Q: The target is a glutaredoxin family protein from bacteria, and the site is chemically mixed. Acidic residues (D12, D37, D40, D41, D43) crowd around greasy ones (I38, L39, L45, V50, I52), with the arginines R49 and R51 close by. What must one nanobody surface do to suit all of that?
Target sequence: MLMLTLTLFHTDGCHLCEQAWALVEQAGLAGRTRRCDILDDADWLEAYRVRIPVVRDEAGRELGWPFTLAELQAWLAARE
Starting nanobody: QVQLQESGGGLVQAGGSLRLSCAASGRTSSIDVMGWFRQAPGKEREFVAAIRLGSGKIYDADSVKGRFAISRDNAKNTVYLQMNSLKPEDTAVYYCAAIEFHENEYTFVLDVYWGQGTQVTVSS

The predicted pose of the binder on its target:
């Protein structure tokens, strides 16, 4: 029962990123997920510009688009 | 295809000012964002500032906030970086970037076009 902090890498104008955020909300994770605009950081731009949206956990595991709600939930459970 | 032409770099004393310019030509109607990055010798490239050409939304790095200002001239397809209160740690090659968004059902990609870079040197 640790406090989980997730990051959604995105940029404004990305409708796939809006879809990913909707799944984060459906999973009840909105309050524990930070949205980071990859235009704010050169390292994020380099790492993610060809694959947003991406969800990353505190341990550095990443889940890339496309994913379903079930896949998001399974990915979280596999964290252990 | 987008071509970027930078100008305005040079040598300036600490506390001074410079204005960088970047003119885009070619297929400019598809550019979504223009901005500036910099790279000092032996360091990684660092984000400086960007502007969304449609909305005018501005992004700037904390290290330059309050000292640098990005702006655009839509008629000339040009962005500017006004650099004030320059410090020796601002010394770097400054690169203009143009960013196009591409989206399909499965992916959203930012394609980045880079300028050749212009040297800014701030002496103490």
């Amino acid at each position: 029962m640790l406090m989980l902090t997730l990051t959604l890498f995105h940029t404004d104008g990305c409708h796939l990123c809006e879809q990913a955020w909707a799944l984060v909300e459906q999973a009840g994770l909105a309050g524990r997920t930070r949205r980071c605009d990859i235009l704010d950081d050169a390292d994020w731009l380099e790492a993610y510009r060809v694959r947003i949206p991406v969800v990353r956990d505190e341990a550095g595991r990443e889940l890339g688009w496309p994913f379903t709600l079930a896949e998001l939930q399974a990915w979280l459970a596999a964290r252990e | 295809q987008v071509q970027l032409q930078e100008s305005g770099g040079g040598l300036v004393q600490a506390g001074g000012s410079l204005r960088l310019s970047c003119a885009a030509s070619g297929r400019t109607s598809s550019i979504d964002v223009m901005g500036w990055f910099r790279q000092a010798p032996g360091k990684e490239r660092e984000f400086v500032a960007a502007i969304r050409l449609g909305s005018g939304k501005i992004y700037d790095a904390d290290s330059v906030k309050g000292r640098f200002a990005i702006s655009r001239d839509n008629a000339k397809n040009t962005v500017y970086l006004q650099m004030n209160s320059l410090k020796p740690e601002d010394t770097a090659v400054y690169y203009c970037a143009a960013i196009e968004f591409h989206e399909n059902e499965y992916t959203f990609v930012l394609d980045v076009y880079w300028g050749q870079g212009t040297q800014v040197t701030v002496s103490s």

A: It has to cover the greasy patches with side chains that fit, while offering the acids positive charge or hydrogen bonds. Everything said here about structure or binding, good or bad, comes from model predictions; none of it was measured in a laboratory. In the starting model, the nanobody's CDR2 faces target acids through R52, K57 and Y59, its long CDR3 covers much of the greasy surface, and framework residues F37 and F47 add contacts near A42.

Q: Start with CDR1. What does V33P do?

A: In the baseline, binder V33 only just reaches the target's L39. With proline, predicted affinity is much lower, so V33 stays. Yet P33 rests more firmly against L39 than valine did, so the contacts don't explain the drop. Proline's restricted backbone, which may disturb the loop, is one possible cause.

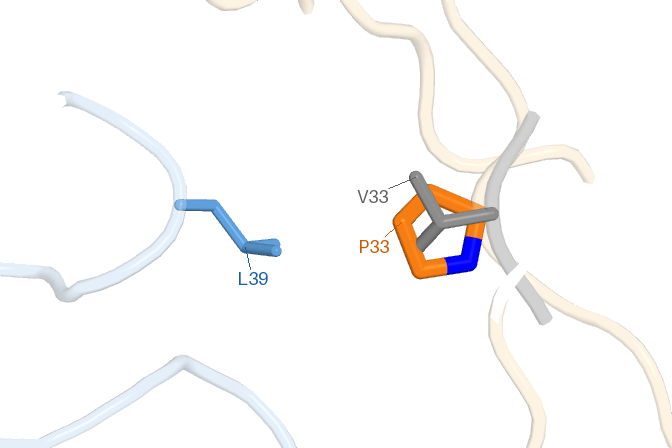
V33P in close-up, with the old side chain in gray, the new one in orange and the target's L39 in blue. Throughout, dashed lines are the polar contacts of just the one model drawn; only those that persist from model to model count as bonds in the text.

Q: I99 sits at the start of CDR3. What about I99L?

A: I99 has only marginal contact with the target's L39 and L45. Computed binding goes down with leucine, and the baseline keeps I99. L99 does settle against L39, and binder F101 gains contact with target T11, but binder F108 loses its contact with target G13. Moving the branch point of a greasy side chain may be enough to shift its neighbors, though the mixed contacts don't settle the matter.

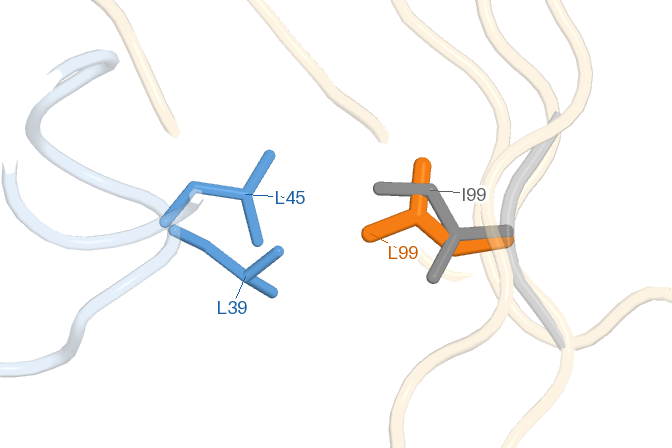
I99L in close-up, with the target's L39 and L45.

Q: Further along CDR3, how does Y106V fare?

A: Y106 lies at the edge, grazing the target's L16 and W65. Predicted affinity is essentially unchanged, and the baseline keeps tyrosine. V106 grazes the same two residues, so the ring probably contributes little here.

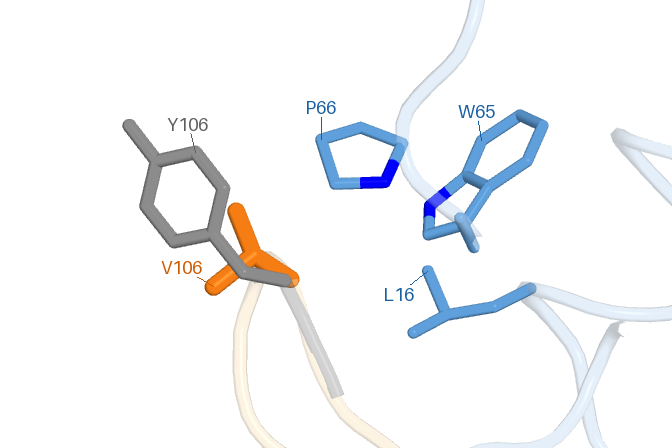
Y106V in close-up, with the target's L16, W65 and P66.

Q: And L110W, also in CDR3?

A: L110 is central to the starting interface. Its side chain lies against the target's I38, L39, R49 and I52, while its backbone hydrogen-bonds with R49. With tryptophan, predicted affinity is far lower, and the mutation is dropped. The model no longer places residue 110 with any confidence, so its new contacts can't be read. Tryptophan is much bulkier than leucine and may simply not fit.

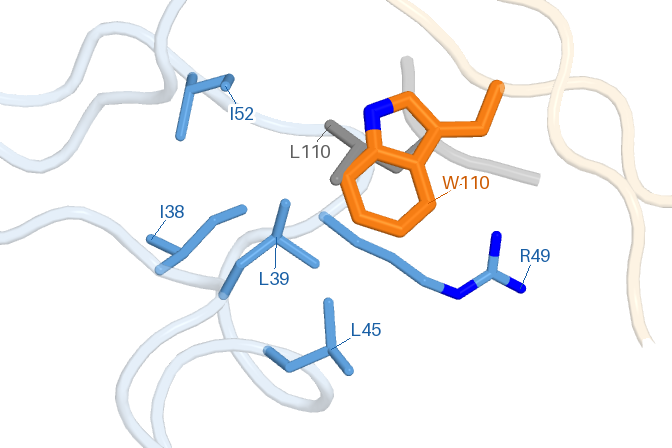
L110W in close-up, with the target's I38, L39, L45, R49 and I52.

Q: Turn to CDR2. What happens with Y59N?

A: Y59 hydrogen-bonds to the target's D37 and lies against D37, L39 and D40. Predicted affinity is higher with asparagine, so Y59N joins the baseline. N59 gives up the ring's contacts and hydrogen-bonds to D40 instead. Elsewhere, binder V33 now rests on target L39 and binder F101 on T11. A small polar side chain may suit this acidic edge better than a large ring.

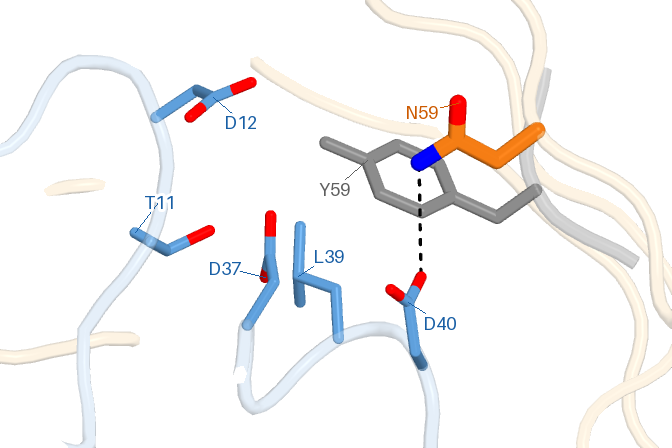
Y59N in close-up, with the target's T11, D12, D37, L39 and D40.

Q: With N59 in the baseline, what does V109R do in CDR3?

A: V109 sits against the target's V50. Computed binding falls sharply with arginine, and V109 is retained. R109 still touches V50, but the neighboring L110 loses its contact with target I38. A long, charged side chain is probably a poor match for a small greasy contact.

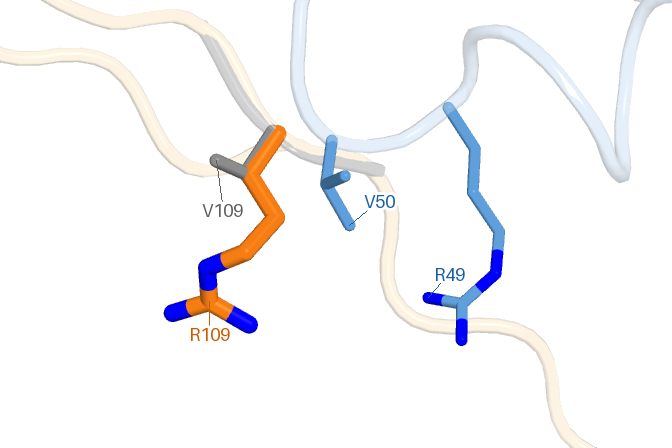
V109R in close-up, with the target's R49 and V50.

Q: V112 is near the end of CDR3. What about V112T?

A: V112 rests on the target's L45. Predicted affinity is lower with threonine, and the baseline stays put. T112 loses L45 and makes only slight contact with R49. The two side chains are similar in size, so the likely problem is polarity: a hydroxyl offers little to a leucine.

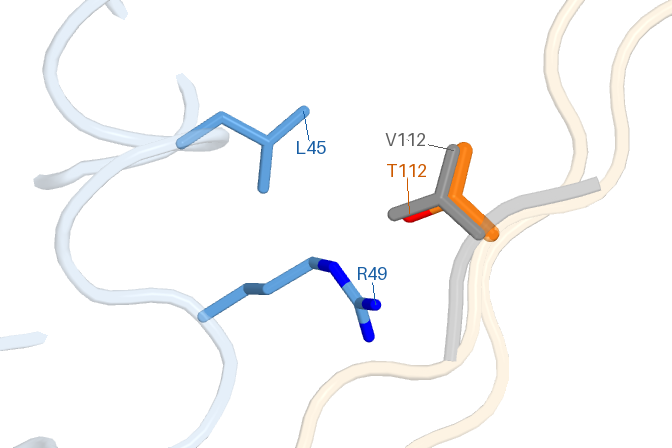
V112T in close-up, with the target's L45 and R49.

Q: F108 touches several residues at once. What does F108K do?

A: The phenylalanine lies against the target's T11, G13, C14 and I52. Computed binding drops steeply with lysine, and F108 remains. The model gives no reliable placement for K108. A flexible, charged chain probably can't replace an aromatic ring on this surface.

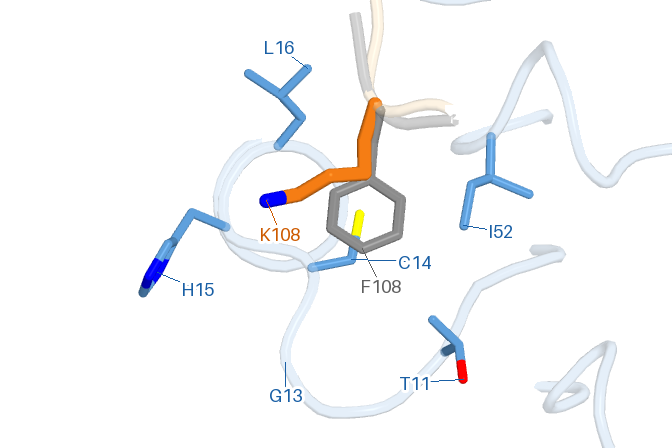
F108K in close-up, with the target's T11, G13, C14, H15, L16 and I52.

Q: How about the conservative change E105D?

A: E105, in CDR3, comes only marginally close to the target's L16. Predicted affinity barely moves, and glutamate stays in the baseline. D105 has the same faint contact. Both side chains are acidic, and neither appears to do much at the interface.

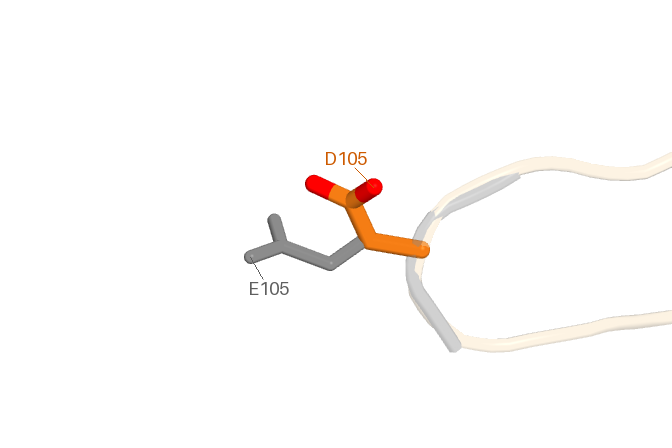
E105D in close-up, where no target residue is near enough to be drawn.

Q: And F101L, earlier in the same loop?

A: In the current baseline, F101 rests on the target's T11. With leucine, predicted affinity is lower, so phenylalanine is kept. L101 makes no lasting contact with the target. The likely reason is that leucine is smaller and lacks the flat ring that covers T11.

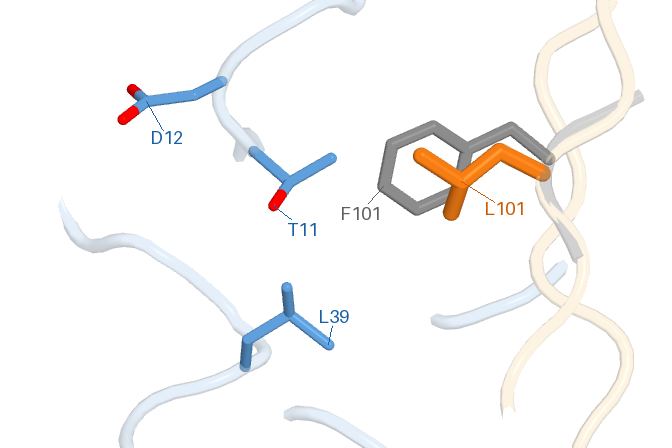
F101L in close-up, with the target's T11, D12 and L39.

Q: Back to position 108. F108Y keeps the ring and adds a hydroxyl. What follows?

A: F108 is still the residue touching the target's T11, G13, C14 and I52. Computed binding goes down by a wide margin, and the baseline doesn't change. Y108 keeps all four contacts and even gains a backbone hydrogen bond with I52. What disappears is nearby: binder E103 loses its hydrogen bonds to the backbone of target H15 and L16. The added polar group may be unwelcome here, but the contacts explain only part of so large a drop.

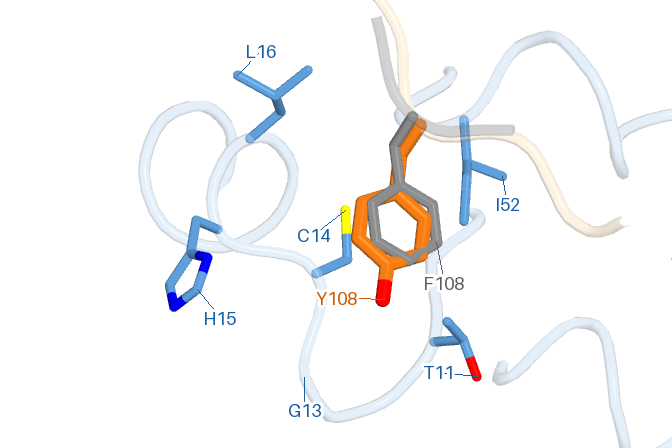
F108Y in close-up, with the target's T11, G13, C14, H15, L16 and I52.

Q: Then F108M, which is greasy but has no ring?

A: The starting contacts are the same four. Predicted affinity is again lower, though the fall is less severe than with lysine or tyrosine, and F108 stays. M108 holds on to C14 and I52 but lets go of T11 and G13. It gains a backbone hydrogen bond with I52, and binder T107 forms one to the I52 backbone as well. Those gains don't make up the loss, perhaps because methionine can't cover the surface as a flat ring does.

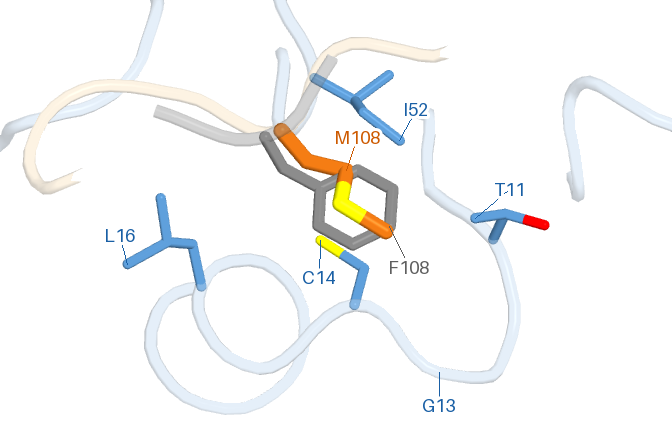
F108M in close-up, with the target's T11, G13, C14, L16 and I52.

Q: Position 109 could also take something large and greasy. What does V109F do?

A: V109 has its one contact, with the target's V50. Computed binding goes down, and valine is kept. F109 still touches V50, but binder L110 loses I38 and L39, and F108 loses G13. Greasiness alone isn't enough; the extra bulk probably pushes neighboring residues out of place.

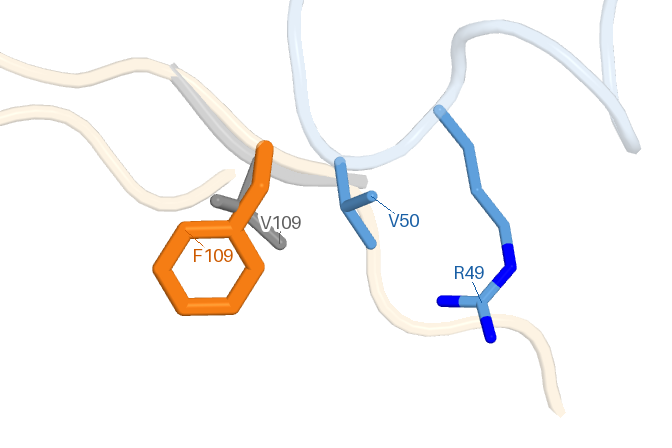
V109F in close-up, with the target's R49 and V50.

Q: Is V109M, slimmer and more flexible, any different?

A: The valine it replaces rests on the target's V50. Predicted affinity is lower here too, and the baseline stands. M109 keeps V50, while L110 loses its contacts with I38 and I52. Arginine, phenylalanine and methionine are all larger than valine, and each comes with a weaker hold by L110, which suggests that size matters at 109.

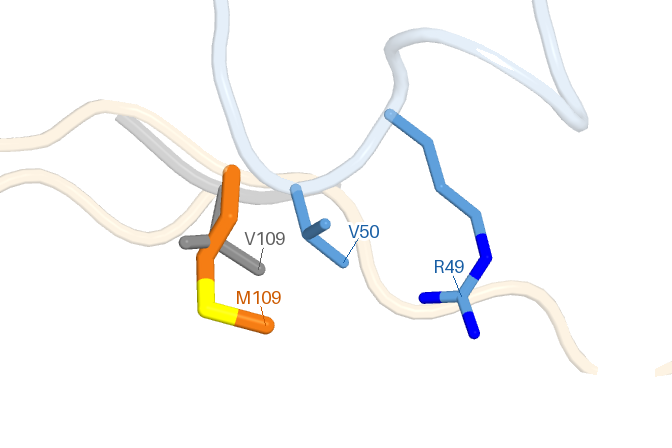
V109M in close-up, with the target's R49 and V50.

Q: In CDR2, R52 faces the acids. What does R52Y change?

A: In the current baseline, R52 hydrogen-bonds to the target's T11, lies against D12 and forms a salt bridge with D37. Predicted affinity is higher with tyrosine, and R52Y is carried forward alongside Y59N. Y52 hydrogen-bonds to T11, D37 and the backbone of D12, and lies against D12 and L39. Binder K57 now rests on D12 and N59 reaches D37, while L110 gives up L39. The ring's new contact with L39 may be what helps, though this variant can't separate it from the hydrogen bonds.

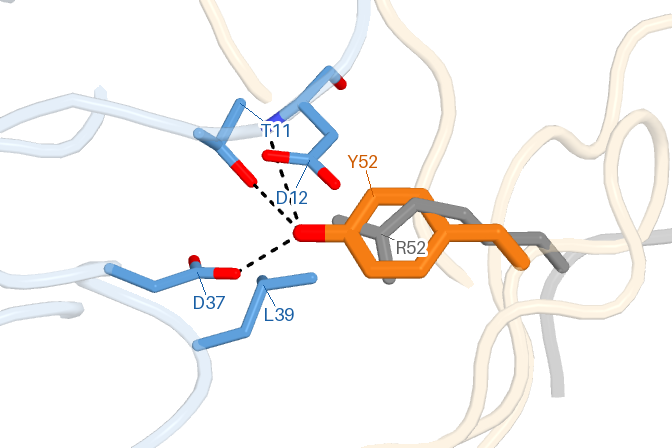
R52Y in close-up, with the target's T11, D12, D37 and L39.

Q: On that new baseline, what about Y106H?

A: Y106 still only skims the target's L16 and W65. Computed binding stays level, and tyrosine remains. H106 has the same slight contacts. Valine gave the same result, so this edge position seems tolerant.

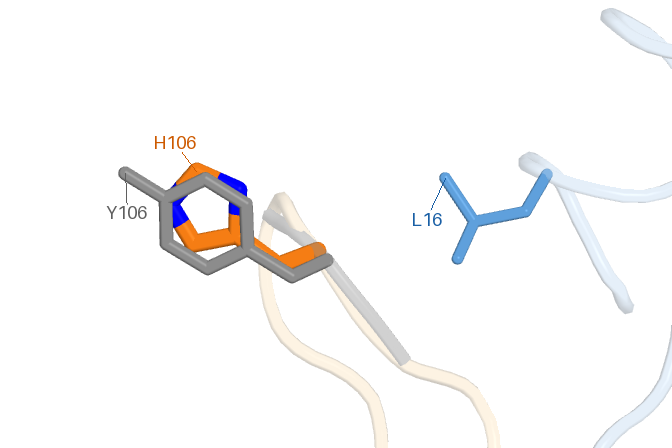
Y106H in close-up, with the target's L16.

Q: Y52F removes just the hydroxyl from the new tyrosine. What does that show?

A: Y52 has its hydrogen bonds to T11, D37 and the D12 backbone, plus its contacts with D12 and L39. Predicted affinity is about the same without the hydroxyl, and the baseline keeps Y52. F52 loses all three hydrogen bonds but still lies against D12 and L39. The ring therefore probably matters more than the hydrogen bonds.

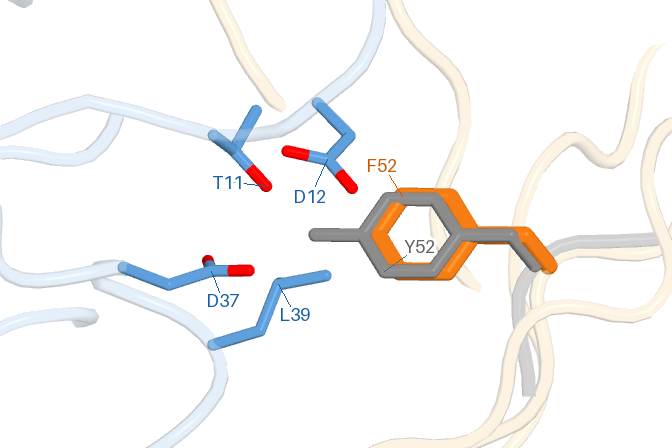
Y52F in close-up, with the target's T11, D12, D37 and L39.

Q: And L110N, at the center of CDR3?

A: L110 now lies against the target's I38, R49 and I52, with its backbone bonded to R49. Computed binding drops heavily, and leucine stays. N110 keeps the backbone hydrogen bonds and adds one from its side chain to the R49 backbone, but I38 and I52 are lost. Binder I99 and F101 pick up L39, without rescuing the prediction. A polar side chain probably can't replace leucine's greasy contacts.

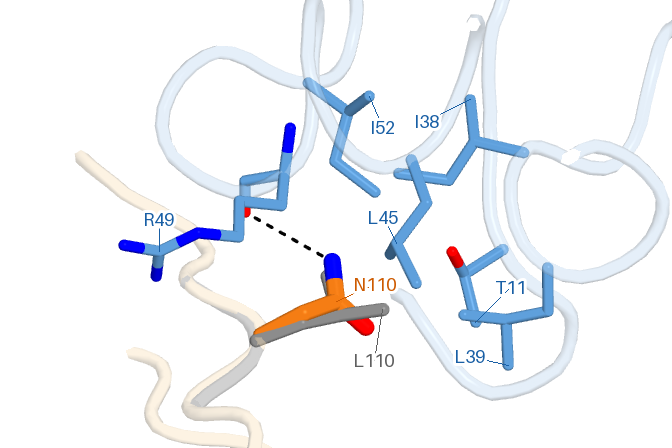
L110N in close-up, with the target's T11, I38, L39, L45, R49 and I52.

Q: Which design is best overall, then?

A: The starting nanobody with R52Y/Y59N. Its predicted affinity is far higher than the start's, and the model is confident of the interface.
Final nanobody: QVQLQESGGGLVQAGGSLRLSCAASGRTSSIDVMGWFRQAPGKEREFVAAIYLGSGKINDADSVKGRFAISRDNAKNTVYLQMNSLKPEDTAVYYCAAIEFHENEYTFVLDVYWGQGTQVTVSS

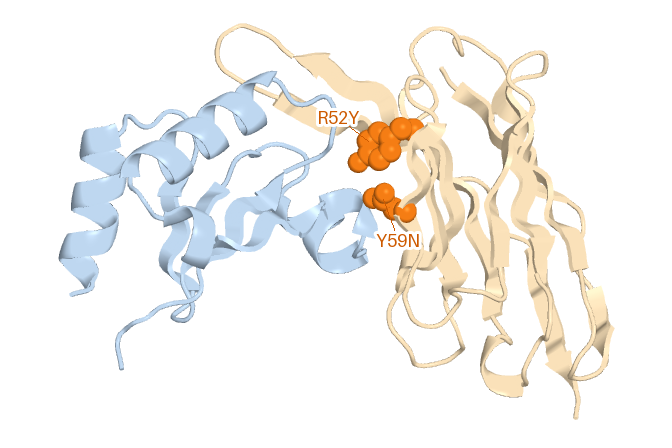
The whole final complex, with the target in pale blue, the binder in pale orange and the side chains that differ from the start, Y52 and N59, as orange spheres.

Q: So what does this target want from a binder?

A: The predictions favor a greasy CDR3 core with close limits on shape. Position 110 wants leucine, set against I38 and I52; tryptophan and asparagine both fare far worse. Position 108 wants phenylalanine: lysine, tyrosine and methionine all lose ground. Position 109 favors compact valine on V50, and larger replacements are best avoided. F101 on T11 and V112 on L45 also look worth keeping, each on the evidence of one variant.

In CDR2, an aromatic ring at 52, against D12 and L39, is favored over arginine, with or without the hydroxyl. Asparagine at 59 is favored over tyrosine beside D37 and D40. K57 forms salt bridges with D12 and D37 in the final model, which makes sense for a positive charge among acids, but no variant tests it.

I99 and V33 are better left alone, though the contacts don't say why. Positions 105 and 106 appear tolerant, so changes there promise little. The broader lesson is that keeping a contact isn't enough: several variants still touch their target residue yet score worse in the predictions, often as neighboring contacts slip.